# A nanobody against transcription elongation factor GreA

The target is bacterial GreA: MENKKQILLTEEGYKKIENELEFLKTVRRKEVAERIKVAISFGDISENAEYDEAKNEQAQLEERIIKLENMLRNAVIIDESNIDASVVMIGSIVKVKDLDYDEELEYTMVGAAEADPYEFKISNESPVGKALLGRKAGDIVEVQVPDGIAKFEILDIRRQSGGTK

The starting nanobody, numbered sequentially along its chain: QVQLVESGGGLVQPGGSLRLSCVDSRSTFKRSDKNWYRQAPGKERELVAALIIRMPPEYADSVKGRFTISRDNAKNTVYLQMRDLKPEDTAVYYCNLRSRSTYTGDPWGQGTQVTVSS

In silico complex, binder last:
Amino acid sequence: MENKKQILLTEEGYKKIENELEFLKTVRRKEVAERIKVAISFGDISENAEYDEAKNEQAQLEERIIKLENMLRNAVIIDESNIDASVVMIGSIVKVKDLDYDEELEYTMVGAAEADPYEFKISNESPVGKALLGRKAGDIVEVQVPDGIAKFEILDIRRQSGGTK
Amino acid sequence: QVQLVESGGGLVQPGGSLRLSCVDSRSTFKRSDKNWYRQAPGKERELVAALIIRMPPEYADSVKGRFTISRDNAKNTVYLQMRDLKPEDTAVYYCNLRSRSTYTGDPWGQGTQVTVSS
Repeated sequence: MENKKQILLTEEGYKKIENELEFLKTVRRKEVAERIKVAISFGDISENAEYDEAKNEQAQLEERIIKLENMLRNAVIIDESNIDASVVMIGSIVKVKDLDYDEELEYTMVGAAEADPYEFKISNESPVGKALLGRKAGDIVEVQVPDGIAKFEILDIRRQSGGTK
Repeated sequence: QVQLVESGGGLVQPGGSLRLSCVDSRSTFKRSDKNWYRQAPGKERELVAALIIRMPPEYADSVKGRFTISRDNAKNTVYLQMRDLKPEDTAVYYCNLRSRSTYTGDPWGQGTQVTVSS
């Protein structure tokens, strides 16, 4: 897969990625390096479970760092002054009714890098996110999701500026 | 009383496979997020896999490609299929469900032990 696509981020999302990257490079790297150093000090690397775990952690850390660096390199920050509150776009907070479960939910539309379903931050690349993009309040959308076909009614759309409250 | 019953753990050689099960007889099973966590000795409990309602499954980077979370709504059961097991996967595995509309989780059960050693 070519990695030349732009990554759309809000100003808040870009800053969170910058902060995480700095923390990984300045704190976590040192912690893992020290963990490896301590494991080596016990001598026998070939049967050293702590060394193996530390090396695995190092590999995961470096992979995460590369991923975040690529996100920042390809990032395009959304001009929030142009967000039309009448249409769902990245940066929108969308109140929906899940018609199958008769539940009201609020999703924040974000790019894939900021997605966090537990915080109701859904990616514009996810099935639900794609289905909501470009829609207006009052629209009913039907989307194939992993647990079947879901129906949502869009109740309200507002901008992310000013926080979630 | 909420009681989630994990099962399917055991001793397995590196490279082996296990399928964990978690049964929850509550009527809210279908609309709850399903999670698998694990806790190795001396370490903090960590999220391994999540099946969040309406969303694609999510996995910890350390298990991505090897573990698969799934569910059977007729049996009120969530599964964790583990393949290509490694010694670092050794832990007590817990399932946990949480309400989609609030960030709350169930109390922890006893879990099921997975041990990967030659």

Every structure and outcome here is a model's prediction, and none comes from an experiment.

## CDR2 and the surface around GreA's Pro117

We begin with Ala50→Leu/Ile52→Gly in the nanobody's CDR2. Ala50 lies against the target's Tyr118, and Ile52 against both Pro117 and Tyr118. This mutant is far less likely to bind, by the model, which cannot place it reliably. Leucine may crowd the tyrosine, or glycine may remove its support.

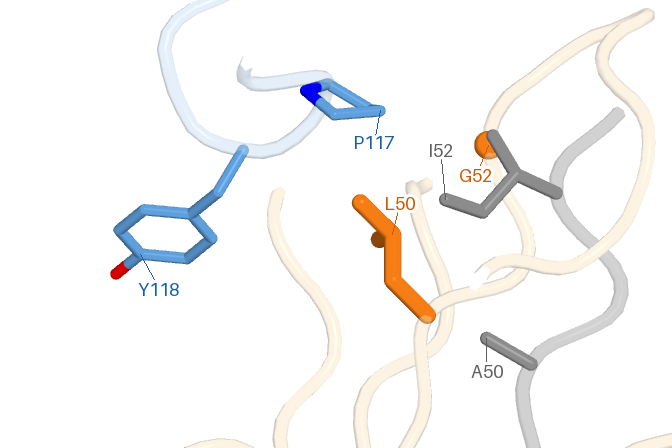
Ala50→Leu/Ile52→Gly beside GreA's Pro117 and Tyr118, with old side chains gray, new ones orange and target residues blue. The close-ups each come from a single predicted structure, whose polar contacts are dashed; the discussion ignores those that don't recur across predictions.

Now take Arg31→Phe/Met55→Phe. Arg31, in CDR1, touches the target's Tyr101, while Met55, in CDR2, sits among its Tyr107, Pro117, Ile122 and Val128. The pair is expected to enhance affinity greatly and becomes the running best. Phe31 adds GreA's Glu103 to its neighbours, Phe55 keeps methionine's partners, and framework Tyr37 replaces Asn35 in hydrogen bonding to the target's Tyr118. A rigid ring plausibly fills the hydrophobic pocket better, although either mutation could be responsible.

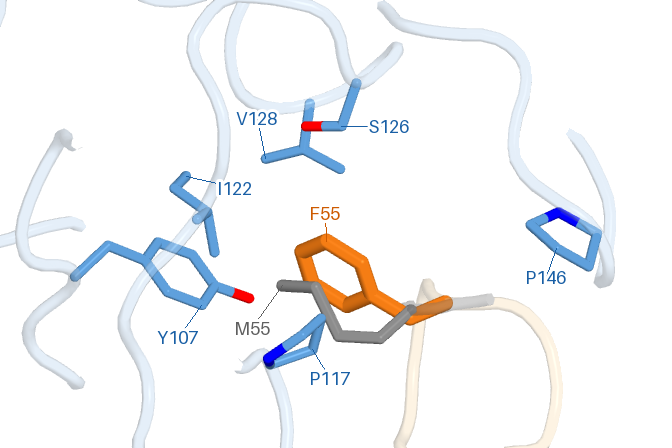
Met55→Phe among GreA's Tyr107, Pro117, Ile122 and Val128.

Asp33→Asn/Phe55→Asp changes that pocket residue along with a CDR1 aspartate that only grazes the target's Phe120. By the model, binding becomes much less likely. No dependable complex emerges, probably because burying a carboxylate among hydrophobic side chains is costly.

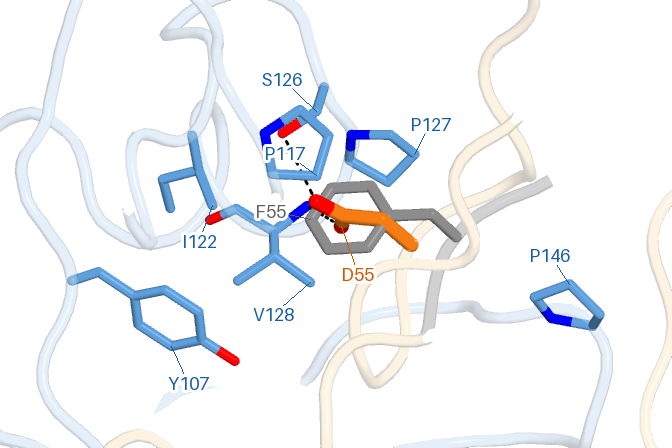
Phe55→Asp with GreA's Tyr107, Pro117, Ile122 and Val128.

In Phe55→Leu/Glu58→Arg, the pocket phenylalanine changes together with a CDR2 glutamate lying near the target's like-charged Asp116. We expect a large reduction in affinity. Arg58 does form a salt bridge with Asp116, but Leu55 loses GreA's Tyr107 and Val128, and the binder's Arg100 loses its salt bridges to Asp98 and Glu103. The new charge pair apparently cannot make up for these losses.

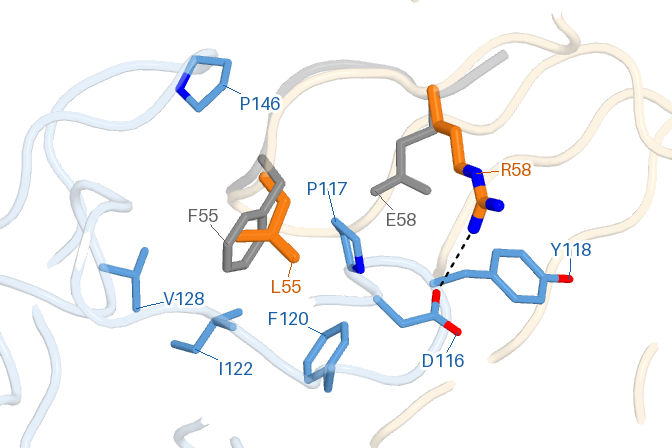
Phe55→Leu/Glu58→Arg near GreA's Asp116, Pro117, Ile122 and Val128.

## The CDR2 tip and the neighbouring loops

Next comes Asn35→Tyr/Arg54→Ile. The binder's Asn35 brushes the target's Tyr118. Arg54, in CDR2, forms salt bridges with GreA's Asp98, Asp100 and Asp147 while resting against Tyr101, Val145, Ala150 and Phe152. The model finds this mutant much less likely to bind and gives it no trustworthy position. Isoleucine offers the aspartates no polar partner, and the bulky tyrosine may add a clash.

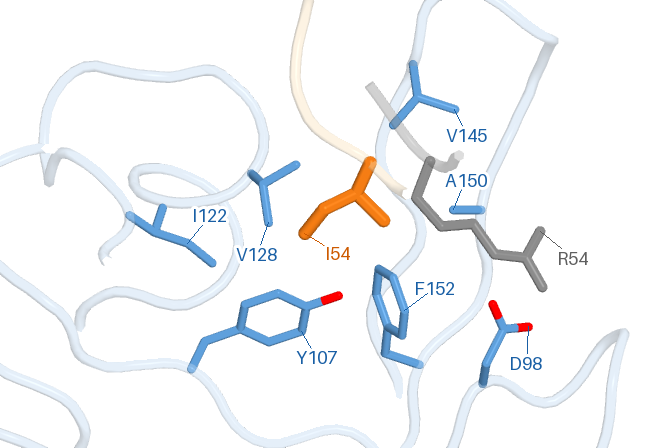
Arg54→Ile with GreA's Asp98, Val145, Ala150 and Phe152.

Phe55→Leu/Ser101→Leu alters the pocket residue and a CDR3 serine that touches the target's Glu103. Affinity is expected to fall sharply. Leu101 still touches Glu103, while Leu55 picks up GreA's Phe120 but again misses Tyr107. The binder's Arg100 also loses its salt bridge to Asp98. Leucine at 55 is common to this mutant and the earlier one, which makes it the likelier cause.

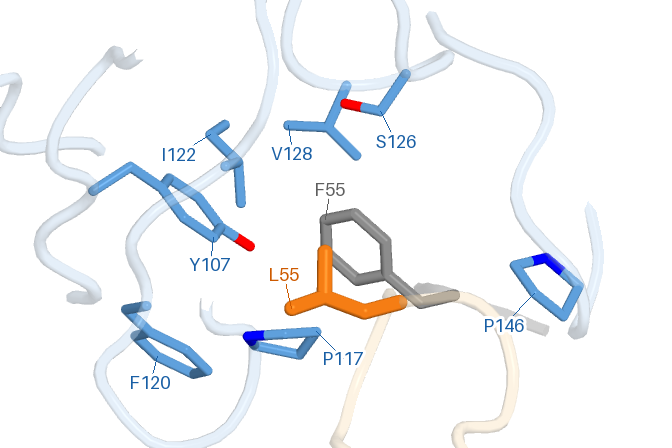
Phe55→Leu among GreA's Tyr107, Pro117, Phe120, Ile122 and Val128.

Consider Arg98→Lys on its own. This CDR3 arginine hydrogen bonds to the backbone of the target's Tyr118 and lies against Tyr118 and Phe120. The swap makes binding far less likely, by the model, and leaves the placement uncertain. Since lysine keeps the charge, what matters is probably arginine's flat guanidinium group, which can both hydrogen bond and lie along aromatic rings.

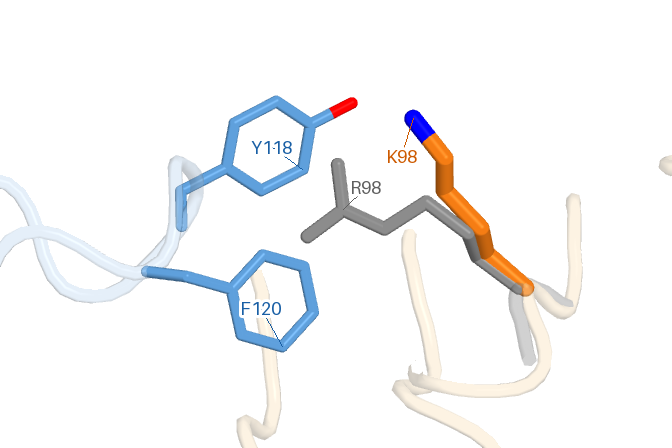
Arg98→Lys, overlaid on the earlier design's pose, with GreA's Tyr118 and Phe120.

Asp33→Asn now appears alone, at the CDR1 position that skims the target's Phe120. Expected affinity is essentially unchanged, and the running best stays. Asn33 makes the same faint contact, while the binder's Arg98 trades its Tyr118 backbone bond and Phe120 contact for a salt bridge with GreA's Glu119. This points to Asp55 as the trouble in Asp33→Asn/Phe55→Asp.

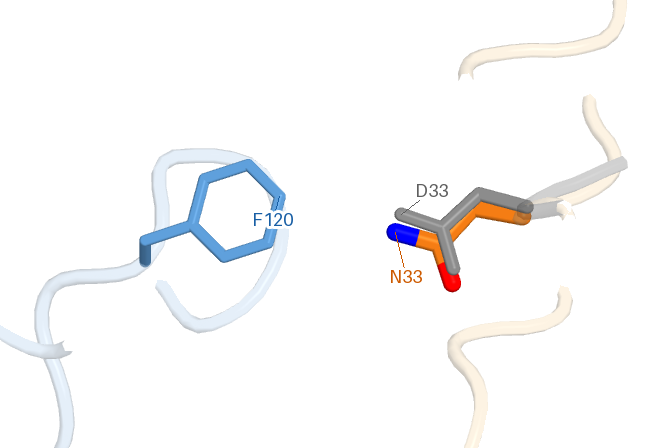
Asp33→Asn next to GreA's Phe120.

## The pocket lined by GreA's Tyr107, Ile122 and Val128

With Phe55→Ile, only the residue contacting the target's Tyr107, Pro117, Ile122 and Val128 changes. This is expected to reduce affinity greatly. Ile55 makes just glancing contact with GreA's Pro117 and Pro146, and the binder's Arg100 loses its salt bridge to Asp98. Being hydrophobic seems insufficient: a short, branched side chain apparently cannot reach into the pocket.

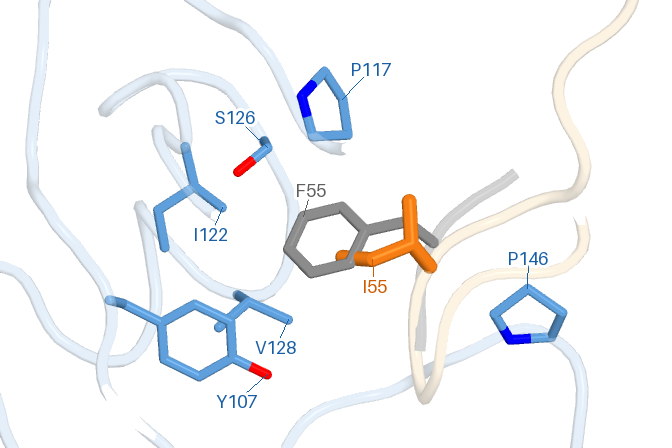
Phe55→Ile with GreA's Tyr107, Pro117, Ile122, Val128 and Pro146.

Phe31→Met/Phe55→Tyr replaces both the CDR1 ring touching the target's Tyr101 and Glu103 and the ring in the pocket. Binding is much less likely, by the model. Met31 retains only GreA's Tyr101, and Tyr55 only Pro117 and Ile122, while CDR3 sheds contacts with Glu103, Leu105 and Phe120. The pocket may not accommodate a hydroxyl, though methionine could share the blame.

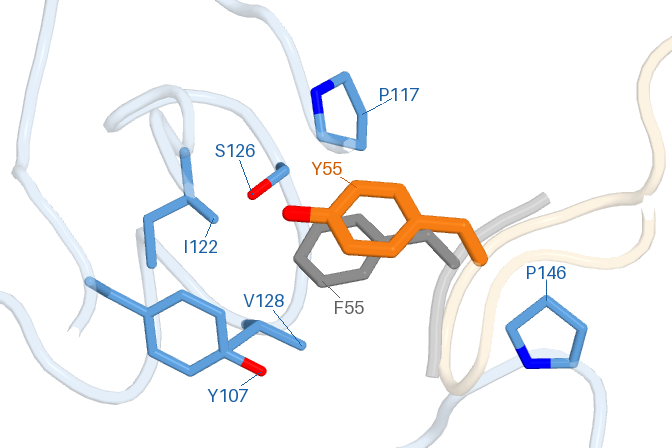
Phe55→Tyr with GreA's Tyr107, Pro117, Ile122 and Val128.

## Around GreA's Tyr118 and Asp98

Ile52→Val/Arg98→Lys involves two binder residues that touch the target's Tyr118, with Ile52 also meeting Pro117 and Arg98 meeting Phe120. A steep reduction in affinity is expected, and the model settles on no credible complex. Lys98 does this by itself, so we learn little about valine.

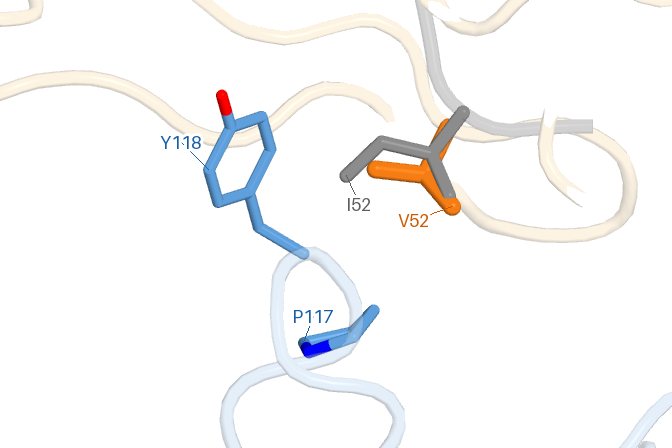
Ile52→Val beside GreA's Pro117 and Tyr118.

In Arg54→Gln/Pro56→Asp, we change the arginine that bridges the target's aspartates and a CDR2 proline resting on its Pro146. By the model, this mutant is far less likely to bind. Its position is unresolved, so we can only infer why. Glutamine may fit the site poorly, or Asp56 may loosen the loop and bring negative charge near GreA's Asp147.

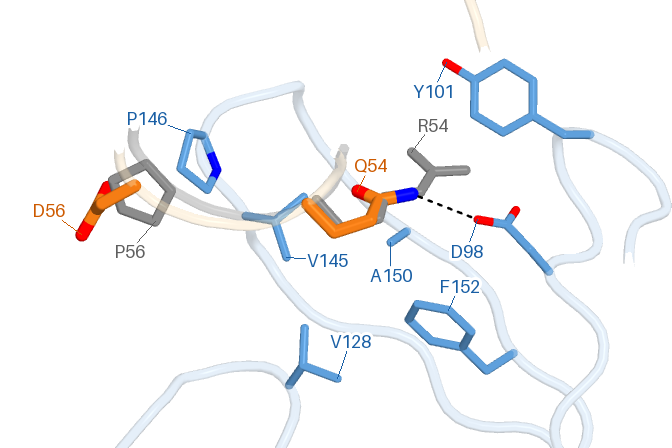
Arg54→Gln/Pro56→Asp near GreA's Asp98, Val145, Pro146 and Phe152.

Arg54→Leu tests that arginine alone, between the target's aspartates and its Val145, Ala150 and Phe152. The mutation is expected to reduce affinity severely, and no reliable arrangement is found. Leucine could suit the hydrophobic wall but, like isoleucine, would leave the carboxylates without a hydrogen bond donor.

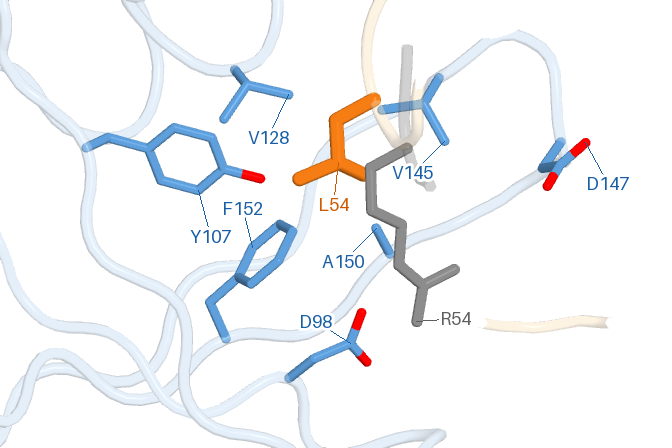
Arg54→Leu with GreA's Asp98, Val145, Asp147, Ala150 and Phe152.

Then we have Ile52→Leu/Glu58→Asp, at the binder residues facing the target's Pro117 and Tyr118, and its Asp116, respectively. The model rates binding as much less likely. Leu52 keeps isoleucine's partners, and Asp58 makes no lasting contact. In CDR3, Arg100 loses some contact with GreA's Glu103, and Tyr103 its hydrogen bond to the Glu106 backbone. The local contacts do not explain so large a drop.

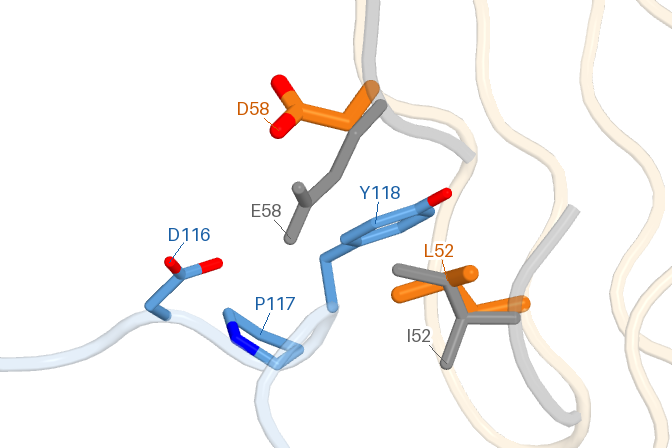
Ile52→Leu/Glu58→Asp beside GreA's Asp116, Pro117 and Tyr118.

## The strands around GreA's Glu103 and Phe152

Arg98→Asp/Ser101→Trp changes the CDR3 arginine on the target's Tyr118 and Phe120 and the serine on its Glu103. Expected affinity drops greatly, and the model cannot dock the mutant convincingly. Aspartate removes the guanidinium and puts negative charge against an acidic surface, which could suffice whatever tryptophan does.

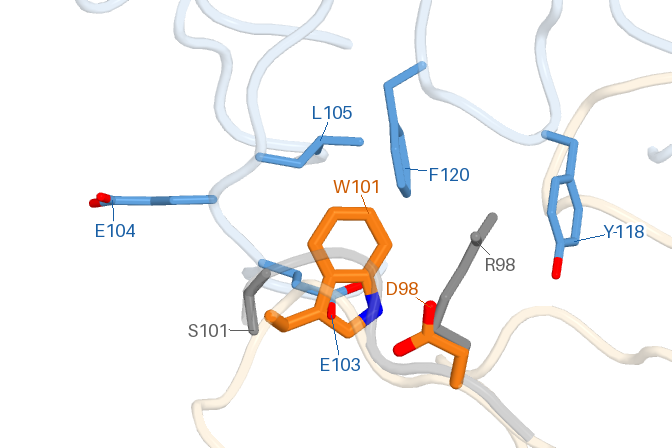
Arg98→Asp/Ser101→Trp, overlaid on the earlier design's pose, with GreA's Glu103, Leu105, Tyr118 and Phe120.

Ser32→Asn/Arg54→His pairs a CDR1 serine that has no regular target contact with the arginine bridging GreA's Asp98, Asp100 and Asp147. This mutant is more likely to bind, by the model, and takes over as the running best. Asn32 also stays clear of the target. His54 hydrogen bonds to GreA's Asp98 and Asp147, including a backbone bond with Asp147, and keeps Val145, Ala150 and Phe152 as neighbours. Salt bridges thus seem dispensable here if a flat, polar group satisfies the aspartates, though Asn32 may contribute by shaping its loop.

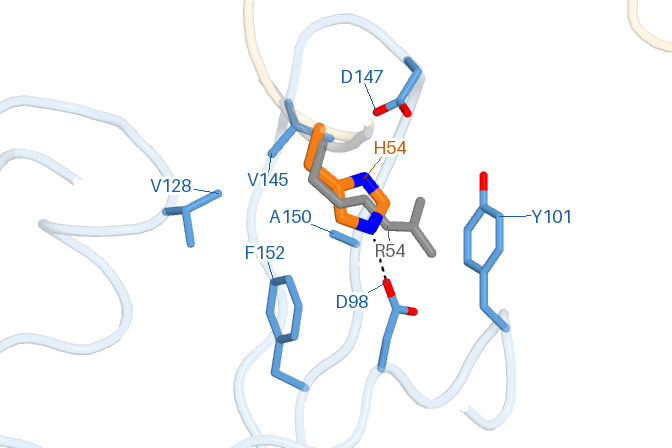
Arg54→His among GreA's Asp98, Val145, Asp147, Ala150 and Phe152.

Tyr103→Arg changes a CDR3 residue that hydrogen bonds to the backbone of the target's Glu106 and touches Phe120. It is expected to enhance affinity, and we carry it forward. Arg103 preserves both interactions, while the binder's His54 and Arg100 gain close contact with GreA's Asp147 and Asp98, respectively. Positive charge may suit this acidic surface, although no new salt bridge appears.

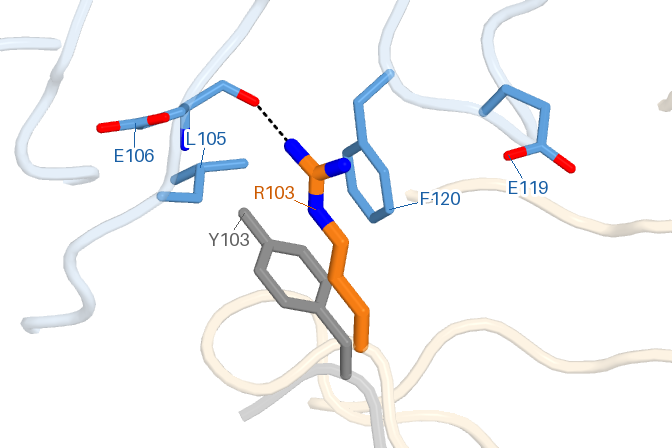
Tyr103→Arg with GreA's Leu105, Glu106, Glu119 and Phe120.

## What GreA asks of a binder

The best design overall carries Arg31→Phe/Ser32→Asn/Arg54→His/Met55→Phe/Tyr103→Arg. Its interface is confidently modelled, and it is expected to bind far more tightly than the starting nanobody.

Its sequence: QVQLVESGGGLVQPGGSLRLSCVDSRSTFKFNDKNWYRQAPGKERELVAALIIHFPPEYADSVKGRFTISRDNAKNTVYLQMRDLKPEDTAVYYCNLRSRSTRTGDPWGQGTQVTVSS

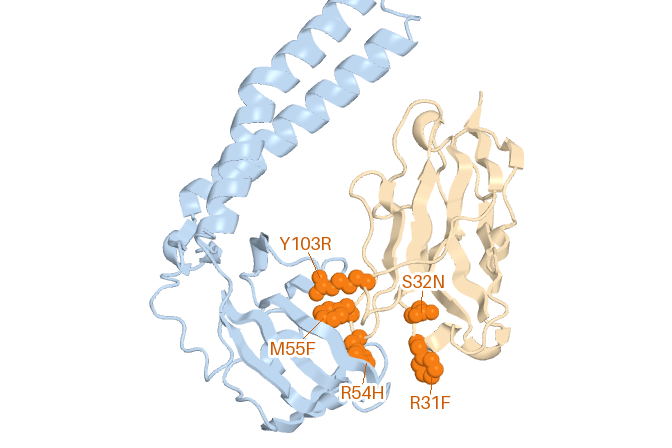
The final complex, with GreA pale blue, the nanobody pale orange and side chains that differ from the start as orange spheres.

In CDR2, the predictions favor phenylalanine at 55, reaching the target's Tyr107, Pro117, Ile122 and Val128. Mutants with leucine, isoleucine, tyrosine or aspartate there all fare much worse. At 54, they favor histidine or arginine, flat hydrogen bond donors that meet GreA's Asp98 and Asp147 while covering its hydrophobic wall. Aliphatic side chains are best avoided there, and the one glutamine mutant also does poorly.

Around the target's Tyr118, the predictions favor keeping the binder's Tyr37, Leu47, Ala50, Ile52 and especially Arg98, which even lysine cannot replace. They also favor arginine at binder positions 100 and 103, along GreA's acidic strand, and the best design retains Phe31 against the target's Tyr101. Binder position 33 accepts either aspartate or asparagine. Glu58 remains near the target's like-charged Asp116, since neither mutant that changes it improves the prediction. Throughout, the model favors preserving the pocket fit and the CDR3 contacts over adding an isolated salt bridge.